Mutating a minibinder against glutamine amidotransferase

The surface this binder covers on glutamine amidotransferase is a patch of short strands and the loops around them, with a mix of hydrophobic side chains, charges and exposed backbone. The binder has 65 residues and lays two helices across it. Every structure and effect on binding described here is computed, not measured.

Target sequence: MRTPPPPPPGRPRIGIPVRLSSSRDADPRVGEANELFDYIVDLVRDGGGEPVLLTPDSDGGSDGGGLAETLKGLDGVVLPGGGDLDPRLYGEEPGAECYDVNVEQDALDVAVARGTIEAGLPLLGICRGHQLLNVLYGGTLVQDMADGPVTHHEPAAGGAAIGGGEGGAAGAWAWHDVDIIPGSKVGRLYASRGTAQGLTVRIASGHHQAVARVADGLIVTAVAGDGTVEALEDPARWVASVQWHPEVLELPAQERVAPFRAFVEACYYRQNGSMSYQENIG

Starting binder: MSEEEKRAIAEFLRRMIERAREEEDREAIRNILKLVRGTAALFAGNPVLDEIYRQAREVAERRLR

Computed backbone of the complex, before any changes:
Amino acid sequence: MRTPPPPPPGRPRIGIPVRLSSSRDADPRVGEANELFDYIVDLVRDGGGEPVLLTPDSDGGSDGGGLAETLKGLDGVVLPGGGDLDPRLYGEEPGAECYDVNVEQDALDVAVARGTIEAGLPLLGICRGHQLLNVLYGGTLVQDMADGPVTHHEPAAGGAAIGGGEGGAAGAWAWHDVDIIPGSKVGRLYASRGTAQGLTVRIASGHHQAVARVADGLIVTAVAGDGTVEALEDPARWVASVQWHPEVLELPAQERVAPFRAFVEACYYRQNGSMSYQENIG
Amino acid sequence: MSEEEKRAIAEFLRRMIERAREEEDREAIRNILKLVRGTAALFAGNPVLDEIYRQAREVAERRLR
Repeated sequence: MRTPPPPPPGRPRIGIPVRLSSSRDADPRVGEANELFDYIVDLVRDGGGEPVLLTPDSDGGSDGGGLAETLKGLDGVVLPGGGDLDPRLYGEEPGAECYDVNVEQDALDVAVARGTIEAGLPLLGICRGHQLLNVLYGGTLVQDMADGPVTHHEPAAGGAAIGGGEGGAAGAWAWHDVDIIPGSKVGRLYASRGTAQGLTVRIASGHHQAVARVADGLIVTAVAGDGTVEALEDPARWVASVQWHPEVLELPAQERVAPFRAFVEACYYRQNGSMSYQENIG
Repeated sequence: MSEEEKRAIAEFLRRMIERAREEEDREAIRNILKLVRGTAALFAGNPVLDEIYRQAREVAERRLR
């Protein structure tokens, strides 16, 4: 017997790989990343999606086939921020400034990203997720950014105060402008912020690594004032990423939810035959 | 794409080319020009943008050789 028709579309189901690193007293940035993860889950929900947390068991661990089946029920994926990728993924040895390198986390996130792309699902990378997409496509990262004319993270006042402690860490963002290509995937996430002069958005930044060599299959869709690559996309499919943090509580609620609502809408149109999100590519 | 959107994209890209002409850091120039050239995959067939892409090629030849 042929399978019954799918149920009517509901809230798009958005996969989010879980954080595997736990808070440790050695590096407060892990705790900050876990808080930001929770904000992303809430913003997917507030943006109209149904968050689905993806664990290592769902990536095909012991039974060998579970990730493709798990992705079958999804409509899109968000890759959250986090610690540094293992530089061996892009052919380098870890330097002294790498933190929270977690090979189990890398394995989960790579498997989820690769499977999402293979399934043709929309994929949005945030901060670490932006860096992971570049590496997955064959690019490289700067393991630790040099000081320059644009500040991309606030310096720590001491080891334990990296990120300014829990309260201070949450509030200690570097703020700078990014210039975004109008009409790109990320440009559409931020379209309400556009003017006659283009699309320049002031964003919250908290990263010490950055894209170095952009992968051949990706295009640059945003840059900071110092030329740092701040957004990437795959022109052949809905895959896009931002280096900044749209989820920070220092932004008004409507500014936080708007890019997630737009992403969920892209997932919705893919769910319903995707009649509109490709129309604006000239 | 509306004429207003075409104009906004063209003006944005002209500003990016001017930034690349004035920039001193080679990696920044490369990234800005990758941004400009990436729009070819997004906005093909616009004659105003064809001139912009020609200018981007000139900047790359002059600044990144």

Each round mutates the parent sequence, meaning the best design so far. Residues numbered up to 65 below are the binder's, and all higher numbers are the target's.

Gly38, on the second helix, only grazes the target's Ile219. Does p.Gly38Val make the design a weaker binder? Yes, far weaker by prediction, and it is dropped. The variant has no reliable modelled position on the target. Glycine probably lets the helix lie close to the surface, leaving no room for a branched side chain.

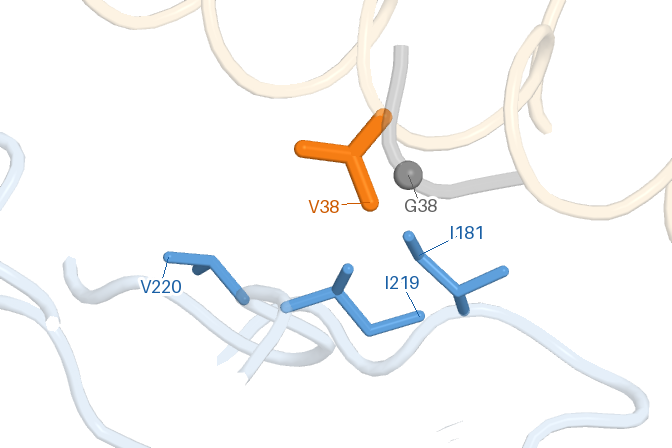
The p.Gly38Val site, with the old residue in gray, the new in orange, and target Ile181, Ile219 and Val220 in blue. The close-ups each come from a single predicted structure, whose polar contacts are dashed; the text counts only contacts that most of the models share.

On the first helix, Arg19 forms a salt bridge with target Asp179 and hydrogen bonds to the backbone of Ala224 and Gly225. Would the p.Arg19Asp variant bind less well than the parent sequence? Yes, it is predicted to bind much less well. No convincing complex emerges. Aspartate is likely too short to reach that backbone, and it brings a negative charge toward Asp179.

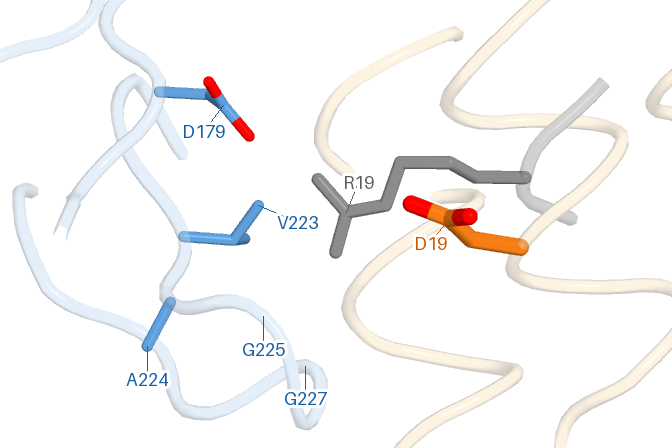
The p.Arg19Asp site beside target Asp179, Ala224 and Gly225.

The next round combines p.Asn31Gln, p.Leu35Arg, p.Arg37Leu and p.Asn46Asp. Asn31 hydrogen bonds to the backbone of target Gly227 and touches Val229, while Leu35 rests on Ile181, Val220, Ala222 and Val223. Arg37 and Asn46 make no lasting contact. Would you call the result a stronger or weaker binder? Far weaker, as computed, with no dependable placement. Burying arginine in a hydrophobic patch is a plausible cause, though the four mutations cannot be separated.

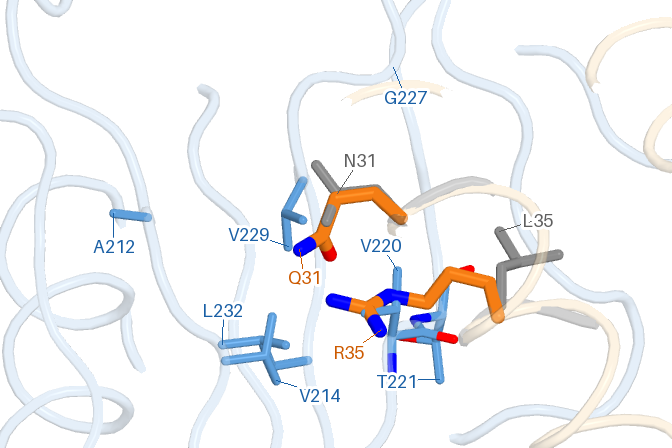
The p.Leu35Arg and p.Asn31Gln mutations laid onto the earlier pose, near target Val220, Gly227 and Val229.

Farther along the helix from Leu35 and its hydrophobic patch, Leu42 lies against target Ser184 and Ile219. Do p.Leu35Pro and p.Leu42Gly together weaken the binder? Yes, predicted binding falls sharply, and the variant finds no settled fit. Both mutations remove hydrophobic bulk, and both proline and glycine tend to destabilize helices, so the fold may suffer too.

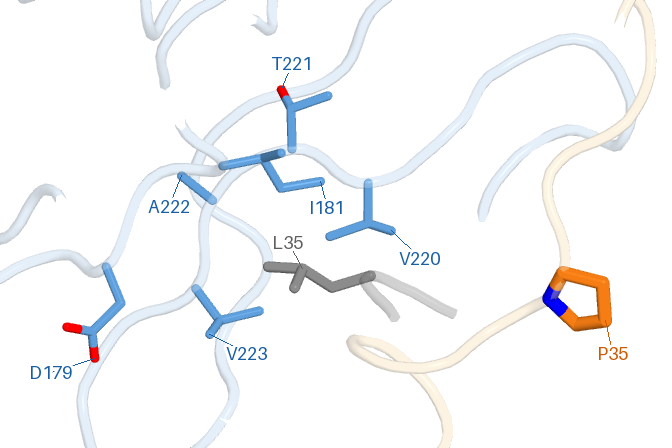
The p.Leu35Pro mutation laid onto the earlier pose, facing target Ile181, Val220, Ala222 and Val223.

Phe43, in the loop after the second helix, contacts target Ile181 and Gly183. Would p.Phe43Leu bind less well than the parent sequence, which is still the starting design? Yes, far less well in the prediction. Leucine keeps no regular contact, the binder shifts, Met16 leaves Asp179 and Leu42 leaves Ile219. In this design, the ring's reach seems to help hold the binder in place.

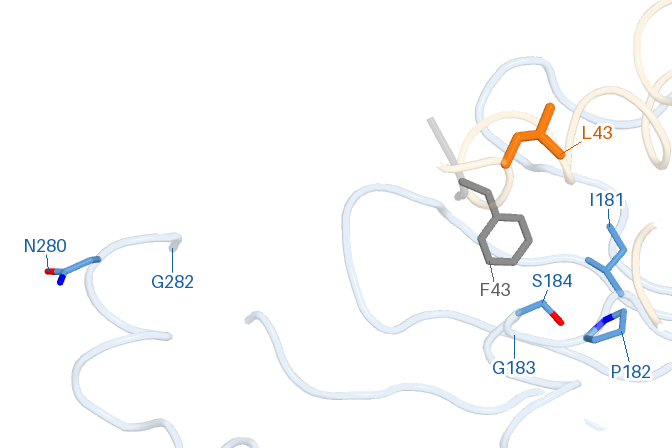
The p.Phe43Leu site near target Ile181, Pro182, Gly183 and Ser184.

Glu27, on the second helix, has no consistent partner on the target. If p.Glu27Lys were made, would you expect a stronger or weaker binder? Stronger, the prediction says, and this becomes the parent sequence. Lysine has no consistent partner either, so contacts do not explain the gain. A longer-range effect of charge is possible.

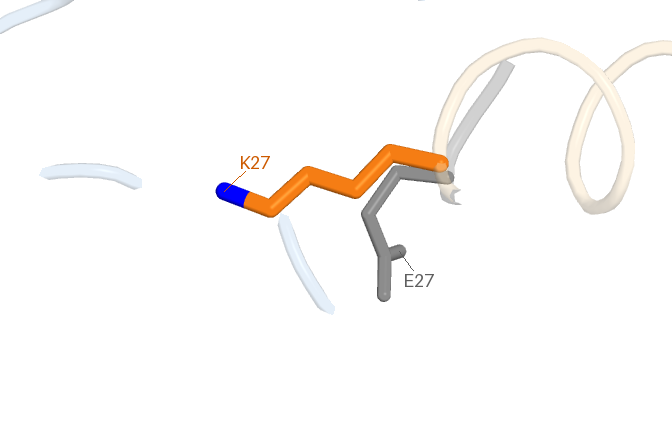
The p.Glu27Lys site, with no target residue close enough to draw.

Ile9 sits against target Pro182, and Leu42 against Ser184 and Ile219. Does pairing p.Ile9Ala with p.Leu42Gln make a weaker binder? Yes, a much weaker one as modelled, and the pair is set aside. Ala9 only skims Pro182, while Gln42 keeps Ile219. Met1 reaches Gly183, Arg19 settles against Gly225 and Glu5 gains a salt bridge to Arg188, but Lys34 loses Val214 and Val220, and Phe43 loses Ile181. The lost hydrophobic packing may outweigh the gains.

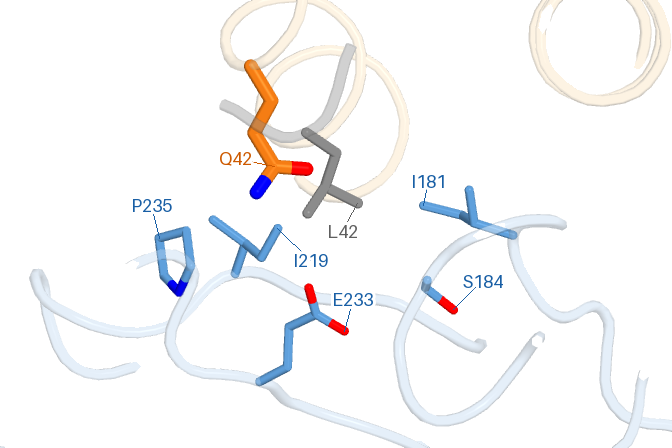
The p.Leu42Gln site among target Ser184, Ile219 and Pro235.

Now p.Ile9Ala and p.Leu42Gln come with p.Phe12Leu and p.Leu35Met. Phe12 spans target Asp179 through Pro182, and Leu35 covers Ile181, Val220, Ala222 and Val223. Would this variant bind less well than the parent sequence? No, it is predicted to bind better, and all four mutations carry forward.

Leu12 touches Asp179 and Ile181, Met35 keeps leucine's partners, Gln42 meets Pro235, and Ala9 brushes Ile181 and Pro182. Met1 and Glu5 come against Gly183 and Ala8 against Pro182, while Phe43 lets go of the target. The change at 12, at 35 or at both evidently offsets a pair that fared badly alone, perhaps because a smaller leucine or a flexible methionine lets the helices seat differently.

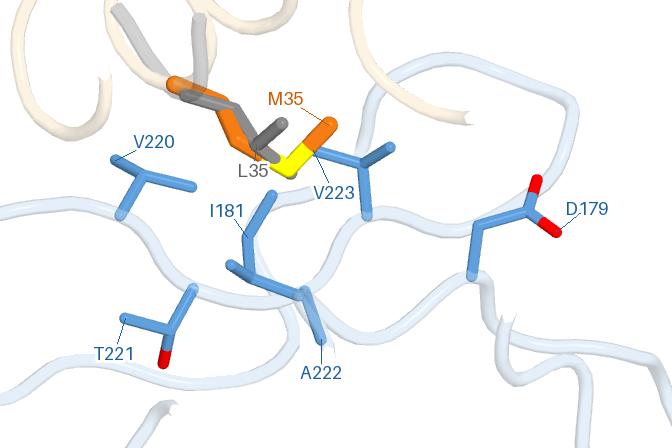
The p.Leu35Met site over target Ile181, Val220, Ala222 and Val223.

Lys34 leans on target Val214 and Val220, while Arg37 has no stable contact. With p.Lys34Leu and p.Arg37Leu, is the binder stronger or weaker? Stronger by prediction, and both join the parent sequence. Leu34 keeps only Val214, Leu37 remains unengaged, and Met35 adds Thr221. Leucine may suit a valine neighbor better than a charged residue does, but neither mutation is tested alone.

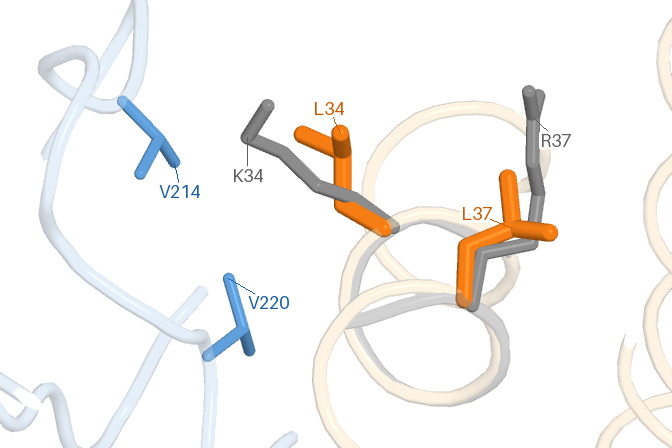
The p.Lys34Leu and p.Arg37Leu sites with target Val214 and Val220.

Ala8 rests on target Pro182, and Ala9 lightly touches Ile181 and Pro182. Do p.Ala8Glu and p.Ala9Ile weaken the binder? No, computed binding is about unchanged, and the parent sequence stays. Ile9 packs against both residues, but Glu8 scarcely reaches Pro182, and the contacts of Glu5 with Gly183, Leu12 with Asp179 and Leu13 with Ile181 disappear. Gains and losses appear to cancel.

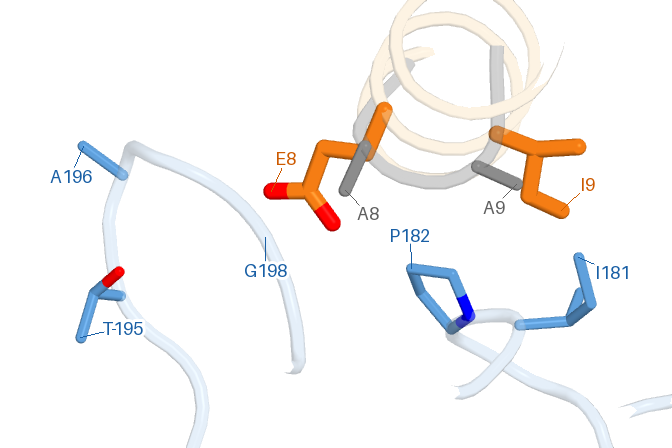
The p.Ala8Glu and p.Ala9Ile sites beside target Ile181 and Pro182.

Glu5 touches target Gly183 and forms a salt bridge with Arg188. Would p.Glu5Gln bind less well than the parent sequence? Yes, by a large predicted margin, so glutamate stays. Gln5 still touches Gly183 and hydrogen bonds to its backbone, but the salt bridge is gone and the binder shifts. Met1 moves from Gly183 to Ile219, Leu12 gains Val223 and Arg15 pairs with Asp179, while Leu13 and Met16 lose their contacts. Since glutamine is nearly the same size as glutamate, the charge is probably what matters.

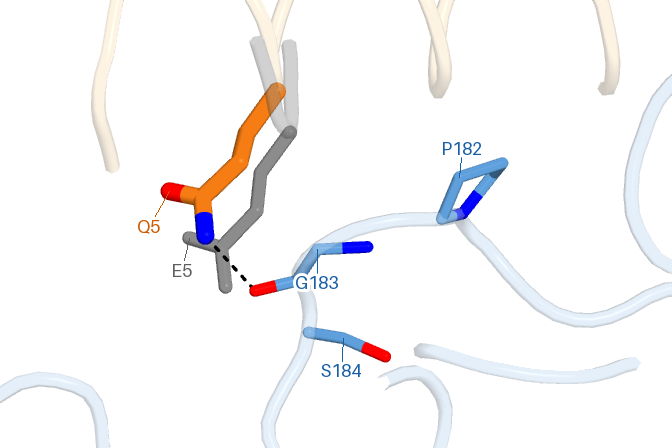
The p.Glu5Gln site near target Pro182, Gly183 and Ser184, with the old binder laid onto the new pose.

Another round brings p.Ala9Ser, p.Leu13Ala, p.Arg15Lys and p.Asn31Lys. Ala9 skims target Ile181 and Pro182, and Leu13 contacts Ile181. Arg15 hydrogen bonds to the backbone of Gln197, and Asn31 to that of Gly227 while touching Val229. Is the result stronger or weaker? Much weaker in the prediction, with no trustworthy bound arrangement. Thinner cover over Ile181 and disrupted hydrogen bonds could both contribute.

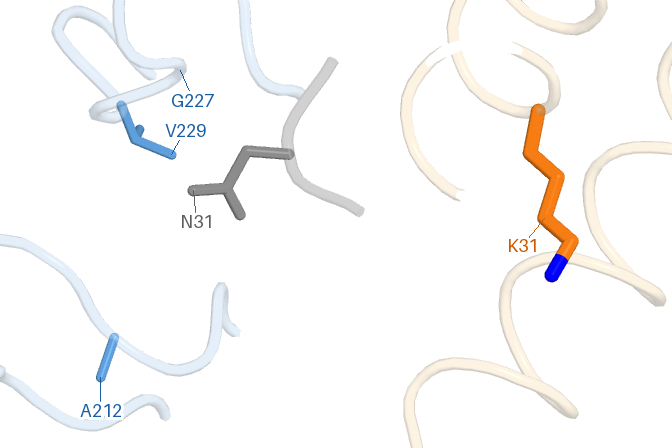
The p.Asn31Lys mutation laid onto the earlier pose, near target Ala212, Gly227 and Val229.

Met1 touches target Gly183, Arg15 bonds to Gln197, Ala28 grazes Asp226 and Gly227, and Met35 covers Ile181 and Val220 through Val223. Do p.Met1Ser, p.Arg15Tyr, p.Ala28Trp and p.Met35Val make a weaker binder? Yes, far weaker as computed, and it cannot be placed with confidence. Valine may be too short for the patch and tryptophan may crowd the target loop, though no single cause is isolated.

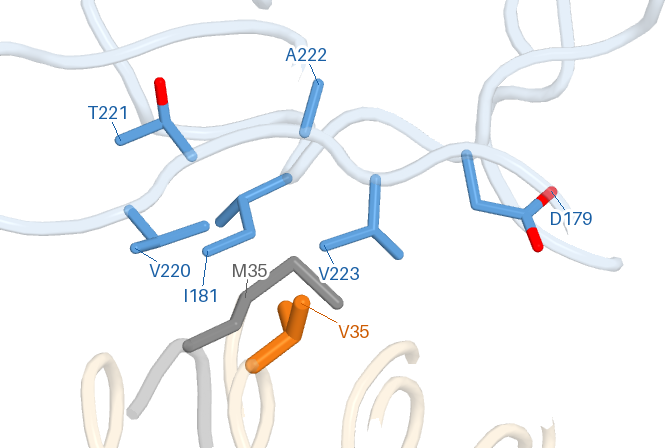
The p.Met35Val site facing target Ile181 and Val220 through Val223.

Leu12 contacts target Asp179 and Ile181, while Arg26 has no persistent partner. Would a variant with p.Leu12Phe and p.Arg26Pro bind less well than the parent sequence? No, it is predicted to bind about as well, and it is not adopted. Phe12 adds Ile180 and Pro182, but Leu13 loses Ile181 and Met16 loses Asp179. The ring may simply take over its neighbors' work, and proline's own effect is unknown.

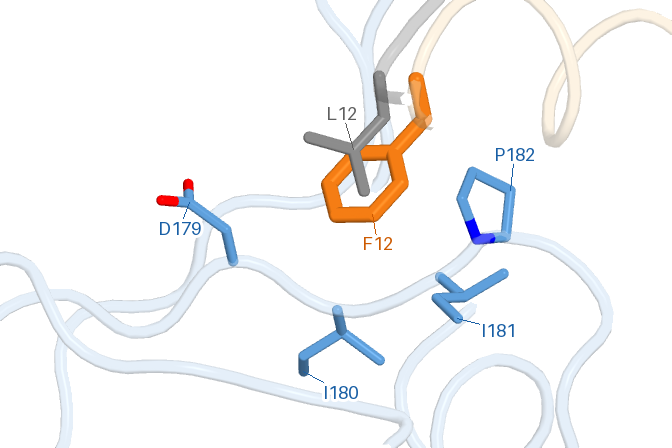
The p.Leu12Phe site along target Asp179, Ile180, Ile181 and Pro182.

The best design overall carries p.Ile9Ala, p.Phe12Leu, p.Glu27Lys, p.Lys34Leu, p.Leu35Met, p.Arg37Leu and p.Leu42Gln. It is predicted to bind far better than the starting design, and its interface is modelled with confidence.

Final binder: MSEEEKRAAAELLRRMIERAREEEDRKAIRNILLMVLGTAAQFAGNPVLDEIYRQAREVAERRLR

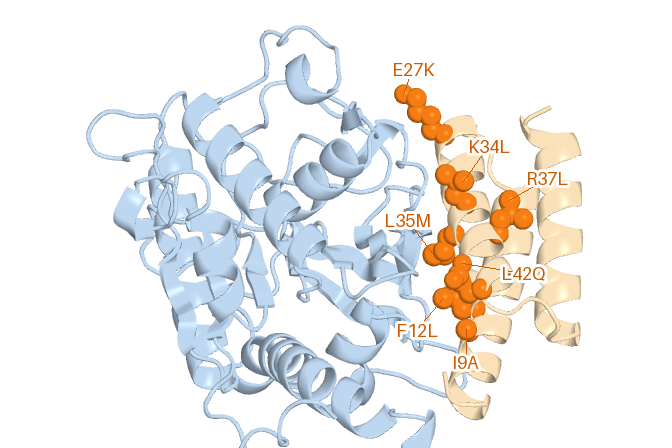
The final complex, with the target in pale blue, the binder in pale orange and side chains that differ from the start as orange spheres.

Against this target, the predictions favor hydrophobic cover over Ile181 and the strand from Val220 to Val223. Methionine or leucine at binder position 35 sits at the center, with leucine or phenylalanine at 12, Leu13 and Thr39 around Ile181, and Leu34 on Val214. They also favor polar anchors around that core: a negative charge at 5 for Arg188, and arginine at 19 for Asp179 and the nearby backbone. Arg15 and Asn31 add backbone hydrogen bonds, although neither is tested alone. Lysine is preferred to glutamate at 27, outside the contact surface.

The predictions argue against bulk at 38, an acid at 19 and loss of the charge at 5. Arginine, proline and valine at 35 also look risky, though each appears only alongside other mutations. Positions 9 and 42 depend on context: alanine and glutamine there fare poorly as a lone pair, but are favored in the company of Leu12 and Met35.